The target is an N-acetyltransferase domain-containing protein from Bacteroidota.

Target sequence: MKEIPHEIRHNEKNMRFEVEEAGEVAHLEYRLYKGDMALMHTEVPSALEGKGVASALVKYAFAYAAAHHLPVMVYCPYVAAFIQRHPEYQAQVDTKNNRS

Starting antibody Fv, with the heavy chain (HC) and light chain (LC) each numbered sequentially: VH: EVQLVESGGGLVQPGGSLRLSCAASGFTFSNYFMHWVRQATGKGLEWVSGINFNDNTIYPDSVKGRFTISRENAKNSLYLQMNSLRAGDTAVYYCARAVADEKGSSYIMDVWGQGTTVTVSS VL: DIQMTQSPSTLSASVGDRVTITCRASQSIGRYLAWYQQKPGKAPKLLIYKASTLESGVPSRFSGSGSGTEFTLTISSLQPDDFATYYCKQSYMFWTFGQGTKVEIK

All structures and binding outcomes here are computed predictions, and none comes from an assay.

The first step mutates LC tyrosine 32 to asparagine and LC tyrosine 92 to glutamine, and the variant is predicted to bind far worse. Originally, LC Tyr32 in CDR-L1 hydrogen-bonds to target Glu29 and lies against His41, while LC Tyr92 in CDR-L3 covers target Met15 and Arg31. The variant has no reliable pose, so lost aromatic packing is only a plausible cause. The starting Fv remains the working design.

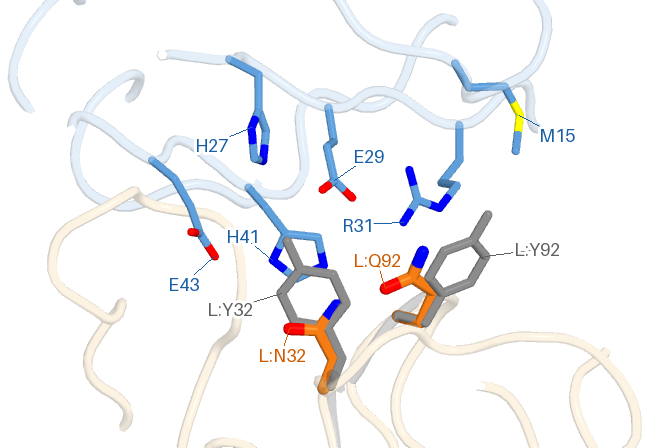
LC Tyr32 to Asn and Tyr92 to Gln, overlaid on the earlier pose near target Glu29, Arg31 and His41, with old side chains gray, new ones orange and target residues blue. Each close-up shows one of several predicted models, with close polar atoms joined by dashes; only those that persist from model to model count as bonds in the text.

Step 2 changes HC serine 105 to proline and LC tyrosine 32 to phenylalanine. Predicted binding is far worse, and both are dropped. The backbone of HC Ser105 in CDR-H3 bonds to target His41, an arrangement proline could distort, while phenylalanine lacks the hydroxyl that can bond to target Glu29. The new pose is too uncertain to confirm either idea.

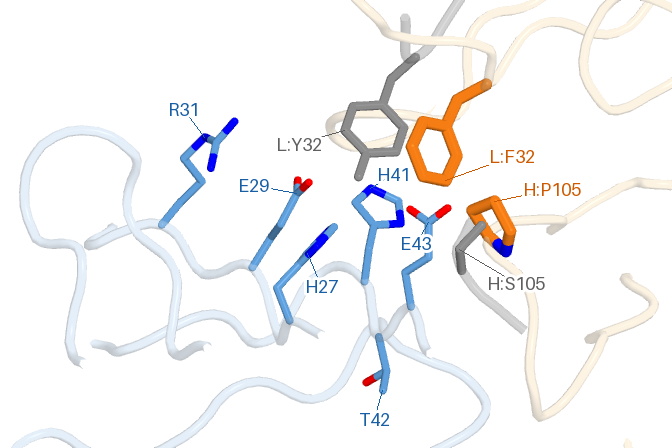
HC Ser105 to Pro and LC Tyr32 to Phe beside target Glu29, His41 and Glu43.

With HC asparagine 52 to glycine and LC phenylalanine 94 to tyrosine, step 3 is predicted to bind far worse and is discarded. HC Asn52 in CDR-H2 bonds to the backbone of target Val74, and LC Phe94 sits among target Tyr33, Met40, Met73 and Tyr75. Losing the amide or pushing a hydroxyl into that largely nonpolar patch may hurt, but the variant cannot be placed reliably.

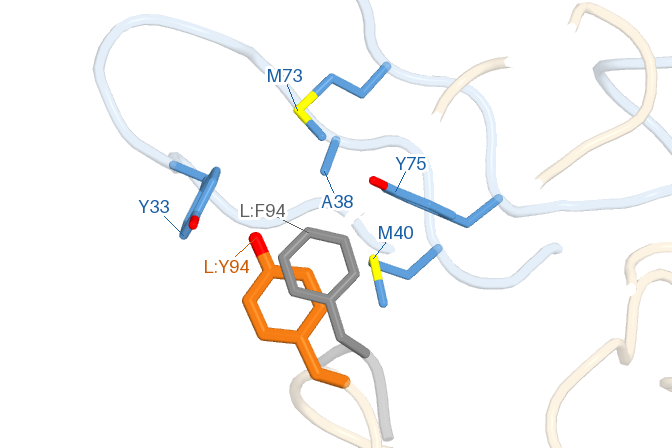
LC Phe94 to Tyr among target Tyr33, Met40, Met73 and Tyr75.

Step 4, HC asparagine 56 to leucine with HC isoleucine 58 to alanine, is predicted to bind worse and is not kept. HC Leu56 meets target Met73, Tyr75 and Thr95, where asparagine only grazes the surface. HC Ala58 keeps target Tyr75 but loses Met73, a loss that may outweigh the new packing.

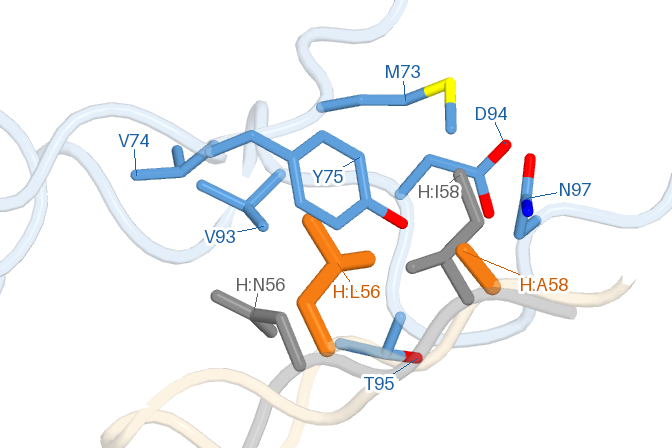
HC Asn56 to Leu and Ile58 to Ala near target Met73, Tyr75 and Thr95.

Step 5 pairs HC tyrosine 107 to aspartate with LC phenylalanine 94 to tyrosine. The pair is predicted to bind worse, leaving the working design unchanged. HC Tyr107 rests on target Tyr75 and Pro77, which probably suit a ring better than a charge. No dependable pose shows what either new residue does.

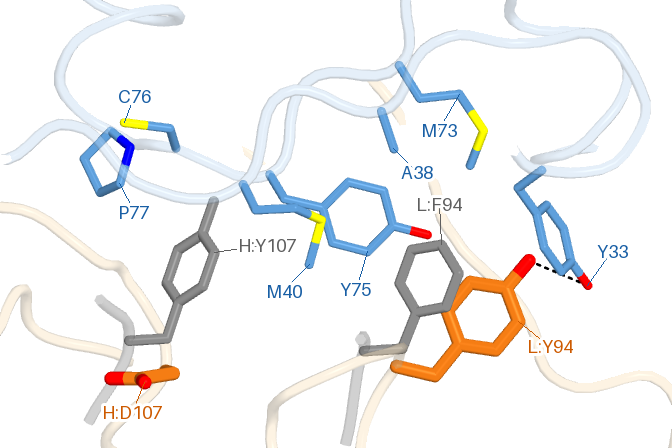
HC Tyr107 to Asp and LC Phe94 to Tyr around target Met73, Tyr75 and Pro77.

Step 6 combines HC phenylalanine 53 to glycine, HC serine 105 to threonine, LC tyrosine 32 to aspartate and LC phenylalanine 94 to tyrosine. It is predicted to bind far worse and is set aside. Glycine removes the ring lying on target Ala80, Ala81 and Gln84, and LC Asp32 might repel target Glu29, though the new geometry is unresolved.

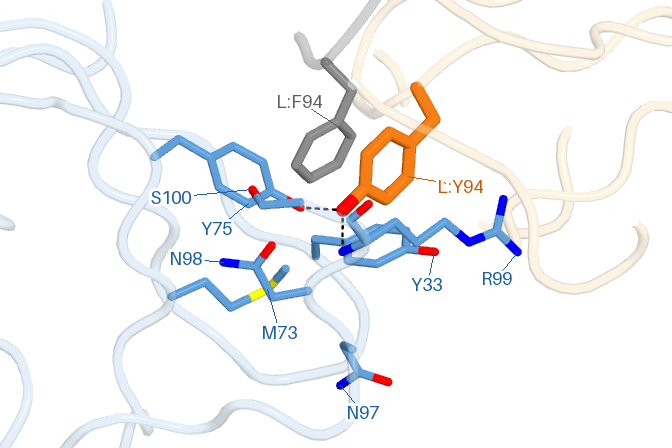
LC Phe94 to Tyr with target Tyr33, Met73 and Tyr75.

In step 7, HC isoleucine 58 to phenylalanine and LC serine 91 to phenylalanine give a variant predicted to bind better, which becomes the working design. HC Phe58 keeps target Met73 but leaves Tyr75, and the backbone bond from LC position 91 moves from target His41 to Tyr75. Elsewhere, HC Asn56, HC Gly104 and LC Tyr92 gain hydrogen bonds to target Val74, Tyr78 and Glu29 respectively, while HC Phe33 loses packing. The benefit may come from this wider resettling.

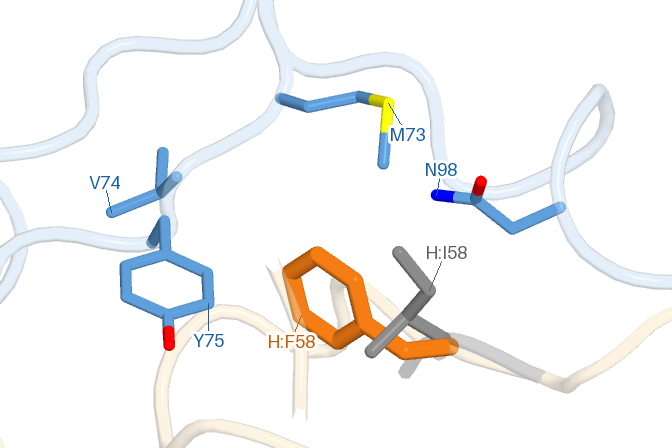
HC Ile58 to Phe next to target Met73 and Tyr75.

HC phenylalanine 53 to isoleucine, alone in step 8, is predicted to bind better and is carried forward. Both side chains touch Ala80 and Gln84 on a target helix, so a ring seems unnecessary there. LC Met93 gains contact with target Tyr33, but HC Asn56 loses packing and hydrogen bonds. These contacts do not clearly explain the improvement.

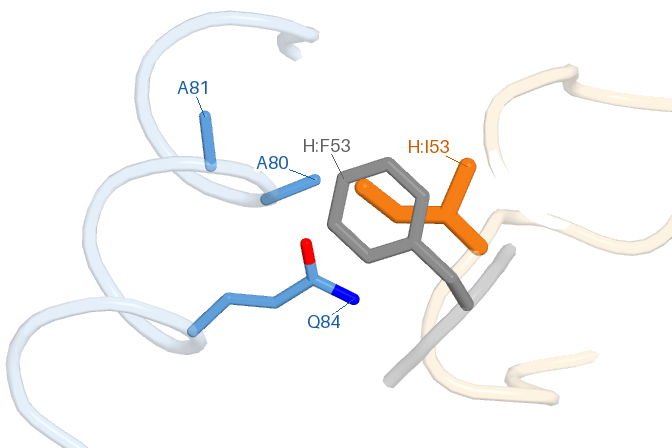
HC Phe53 to Ile against target Ala80, Ala81 and Gln84.

Step 9 reverts LC phenylalanine 91 to serine and changes LC methionine 93 to phenylalanine. The result is predicted to bind better, and both stay. LC Ser91 bonds through its backbone to target His41 as well as Tyr75. LC Phe93 keeps target Tyr33 and Met40 and trades Arg31 for Ala38. A rigid ring may fit this strand surface better than flexible methionine, although the reversion could also contribute.

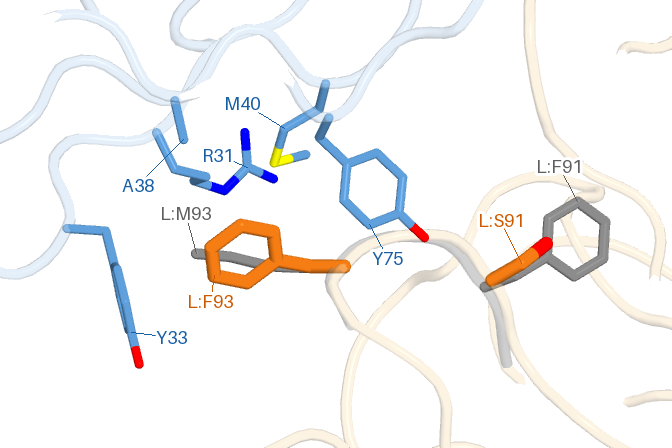
LC Phe91 to Ser and Met93 to Phe near target Tyr33, Ala38, Met40 and Tyr75.

Step 10 makes LC tyrosine 32 to phenylalanine by itself. Predicted binding is about the same, so tyrosine stays. The ring still meets target His41, the hydrogen bond that now goes to target Glu43 disappears, and LC Phe93 picks up target Tyr75. The hydroxyl appears dispensable here, which casts suspicion on the proline in step 2, albeit in a different background.

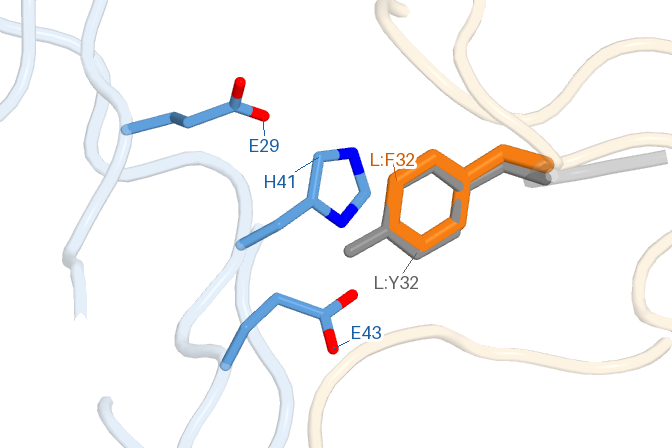
LC Tyr32 to Phe beside target Glu29, His41 and Glu43.

Mutating HC serine 105 to threonine in step 11 leaves predicted binding essentially unchanged, and serine is retained. Threonine preserves the backbone bond to target His41, adds a bond to the backbone of Thr42 and touches Glu43. There is room for the methyl group, but the extra contacts bring no evident benefit.

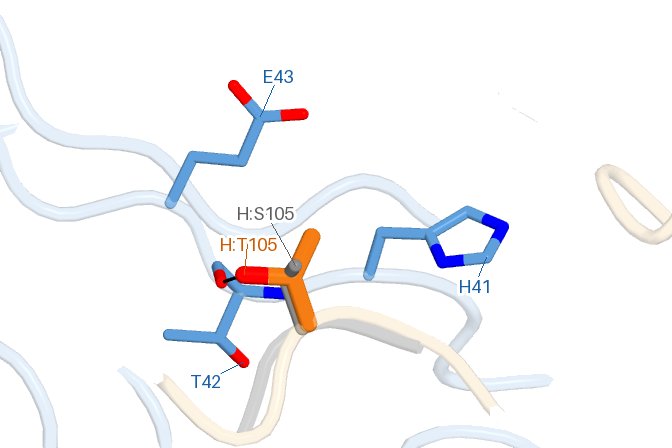
HC Ser105 to Thr along target His41, Thr42 and Glu43.

Step 12 brings HC asparagine 56 to glutamine, HC glycine 104 to leucine, LC glutamate 55 to glutamine and LC phenylalanine 94 to glycine. This variant is predicted to bind better and becomes the working design. Where HC Asn56 only brushes the target, the longer Gln56 bonds to the backbone of target Val72, Val74 and Asp94 and lies against Met73 and Val93. HC Leu104 keeps its backbone bond with target Tyr78 and adds nonpolar contact with Pro77 and Tyr78.

LC position 55 has no lasting target contact before or after. LC Gly94 gives up packing on target Tyr33 and Met73, and LC positions 91, 94 and 95 lose hydrogen bonds to target Tyr75. The HC gains plausibly outweigh these losses, but none of the mutations is tested alone.

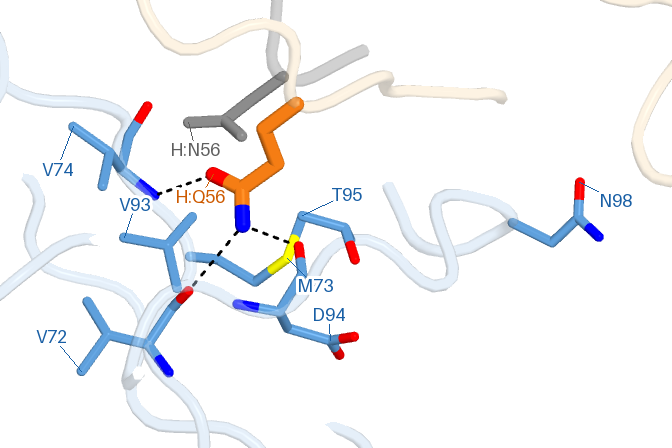
HC Asn56 to Gln among target Val72, Met73, Val74, Val93 and Asp94.

Step 13 changes HC asparagine 54 to glycine, HC tyrosine 59 to phenylalanine, HC serine 106 to leucine and LC serine 91 to glycine. It is predicted to bind about equally well and is not adopted. HC Gly54 loses bonds to target Ala80 and Gln90, and HC Phe59 keeps target Ser100 but loses Asn97 and Arg99. HC position 106 stays peripheral, and LC Gly91 retains the backbone bond to target His41. New links from HC Ser105 and LC Lys50 to target Glu43 may offset the losses.

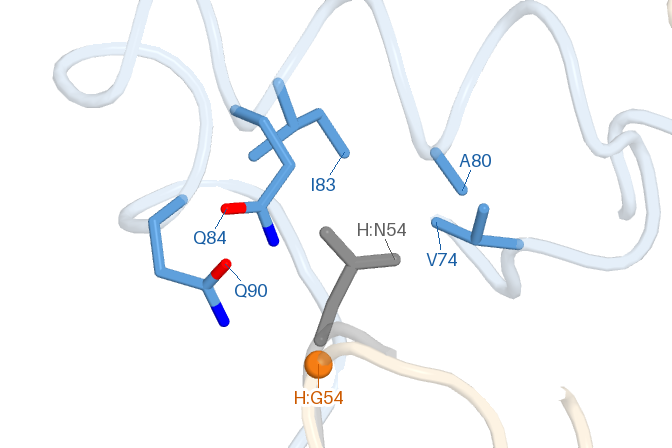
HC Asn54 to Gly near target Ala80, Gln84 and Gln90.

HC tyrosine 59 to histidine, in step 14, makes little difference to predicted binding and is left out. Histidine touches target Asn98, replacing tyrosine's contacts with Asn97, Arg99 and Ser100. The exact grip on this end of the target chain seems to matter little.

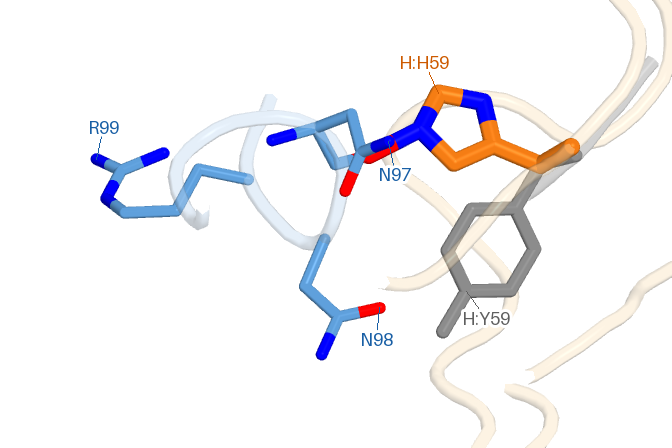
HC Tyr59 to His by target Asn97, Asn98 and Arg99.

After HC asparagine 52 to aspartate in step 15, predicted binding holds about level and the working design stands. The bond to the backbone of target Val74 is lost, perhaps because aspartate lacks the amide's hydrogen donor. Neighboring HC Asn54 and Gln56 rearrange their contacts, which may compensate.

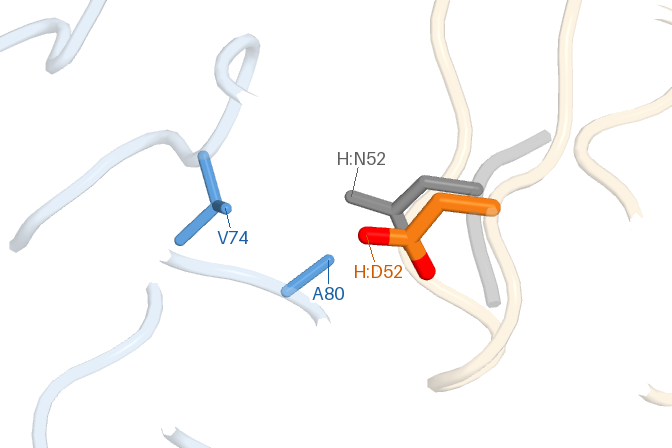
HC Asn52 to Asp near target Val74 and Ala80.

Step 16 joins HC leucine 104 to phenylalanine with LC tyrosine 32 to aspartate, LC tyrosine 92 to phenylalanine and LC phenylalanine 93 to serine. The variant is predicted to bind far worse and is dropped. HC Phe104 keeps leucine's contacts and adds target Ala81, so the damage more likely lies in the LC. There, Asp32 bonds to target His41 but loses the ring packing and the bond to Glu43. LC Phe92 loses hydrogen bonds to target Glu29 and His41 and contact with Arg31 and Met40. LC Ser93 all but vacates the patch around target Tyr33, Ala38 and Met40.

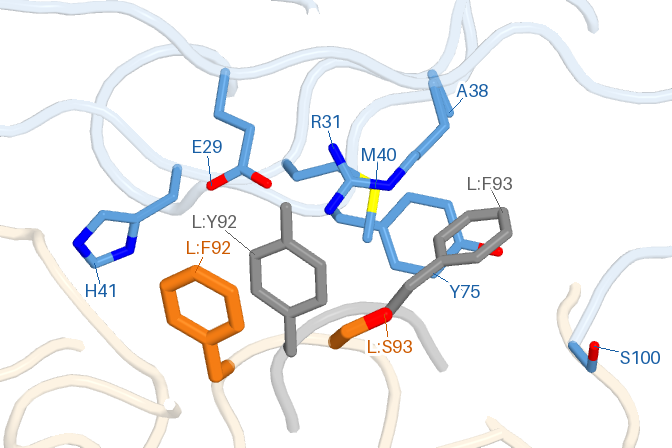
LC Tyr92 to Phe and Phe93 to Ser near target Glu29, Arg31, Met40 and His41.

Step 17 mutates HC asparagine 52 to aspartate, HC isoleucine 53 to phenylalanine, HC glutamine 56 to asparagine and LC phenylalanine 93 to methionine. Binding is predicted to be far worse, and none is kept. HC Asp52 loses steady contact, while HC Phe53 adds target Ala81. The shorter HC Asn56 exchanges glutamine's network along the target backbone for a bond to Gln90, and LC Met93 loses target Ala38 and Tyr75. Since HC Asp52 is tolerated alone, the reversions, or their combination with it, are the likely cause.

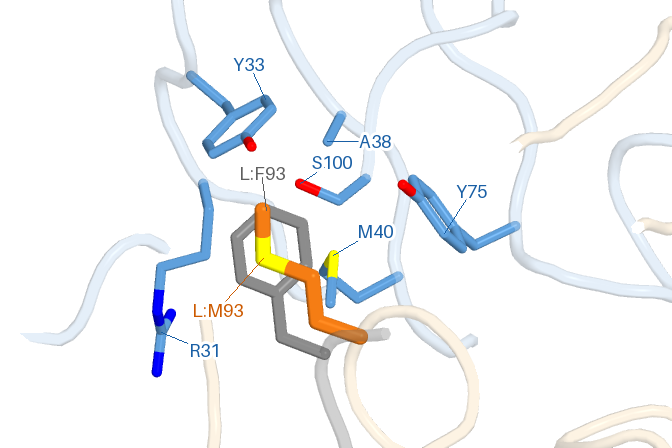
LC Phe93 to Met among target Tyr33, Ala38, Met40 and Tyr75.

The best design overall comes from step 12 and is predicted to bind far better than the start, with a confidently modelled interface. It carries HC Ile53, Gln56, Phe58 and Leu104, and LC Gln55, Phe93 and Gly94.

Final sequence: VH: EVQLVESGGGLVQPGGSLRLSCAASGFTFSNYFMHWVRQATGKGLEWVSGININDQTFYPDSVKGRFTISRENAKNSLYLQMNSLRAGDTAVYYCARAVADEKLSSYIMDVWGQGTTVTVSS VL: DIQMTQSPSTLSASVGDRVTITCRASQSIGRYLAWYQQKPGKAPKLLIYKASTLQSGVPSRFSGSGSGTEFTLTISSLQPDDFATYYCKQSYFGWTFGQGTKVEIK

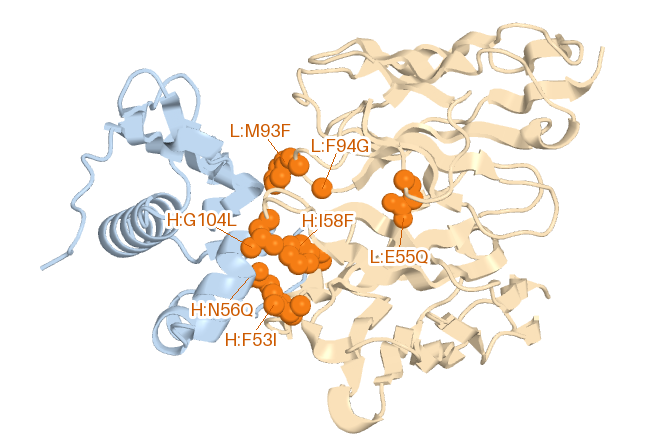
The final complex, with the target pale blue, the binder pale orange and side chains that differ from the start as orange spheres.

Against this target, the predictions favor nonpolar packing combined with hydrogen bonds to exposed backbone. In CDR-H2, that means isoleucine over phenylalanine at HC 53, against target Ala80 and Gln84, which is the only gain shown in isolation. The favored combinations also place glutamine at HC 56 to reach the backbone of target Val72, Val74 and Asp94, a ring at HC 58 over target Met73, and leucine at HC 104 on target Pro77 and Tyr78. On the target's strands they favor aromatic residues: tyrosine or phenylalanine at LC 32 against His41, tyrosine at LC 92 beside Glu29, and phenylalanine at LC 93 across Tyr33, Ala38 and Met40.

Aspartate at HC 52, histidine at HC 59 and threonine at HC 105 are each tolerated without predicted gain. The predictions disfavor variants with smaller polar or acidic residues replacing the rings at LC 32, 92 and 93 or HC 107, as well as those with proline at HC 105, alanine at HC 58 or tyrosine at LC 94, though each of these is seen only alongside other mutations.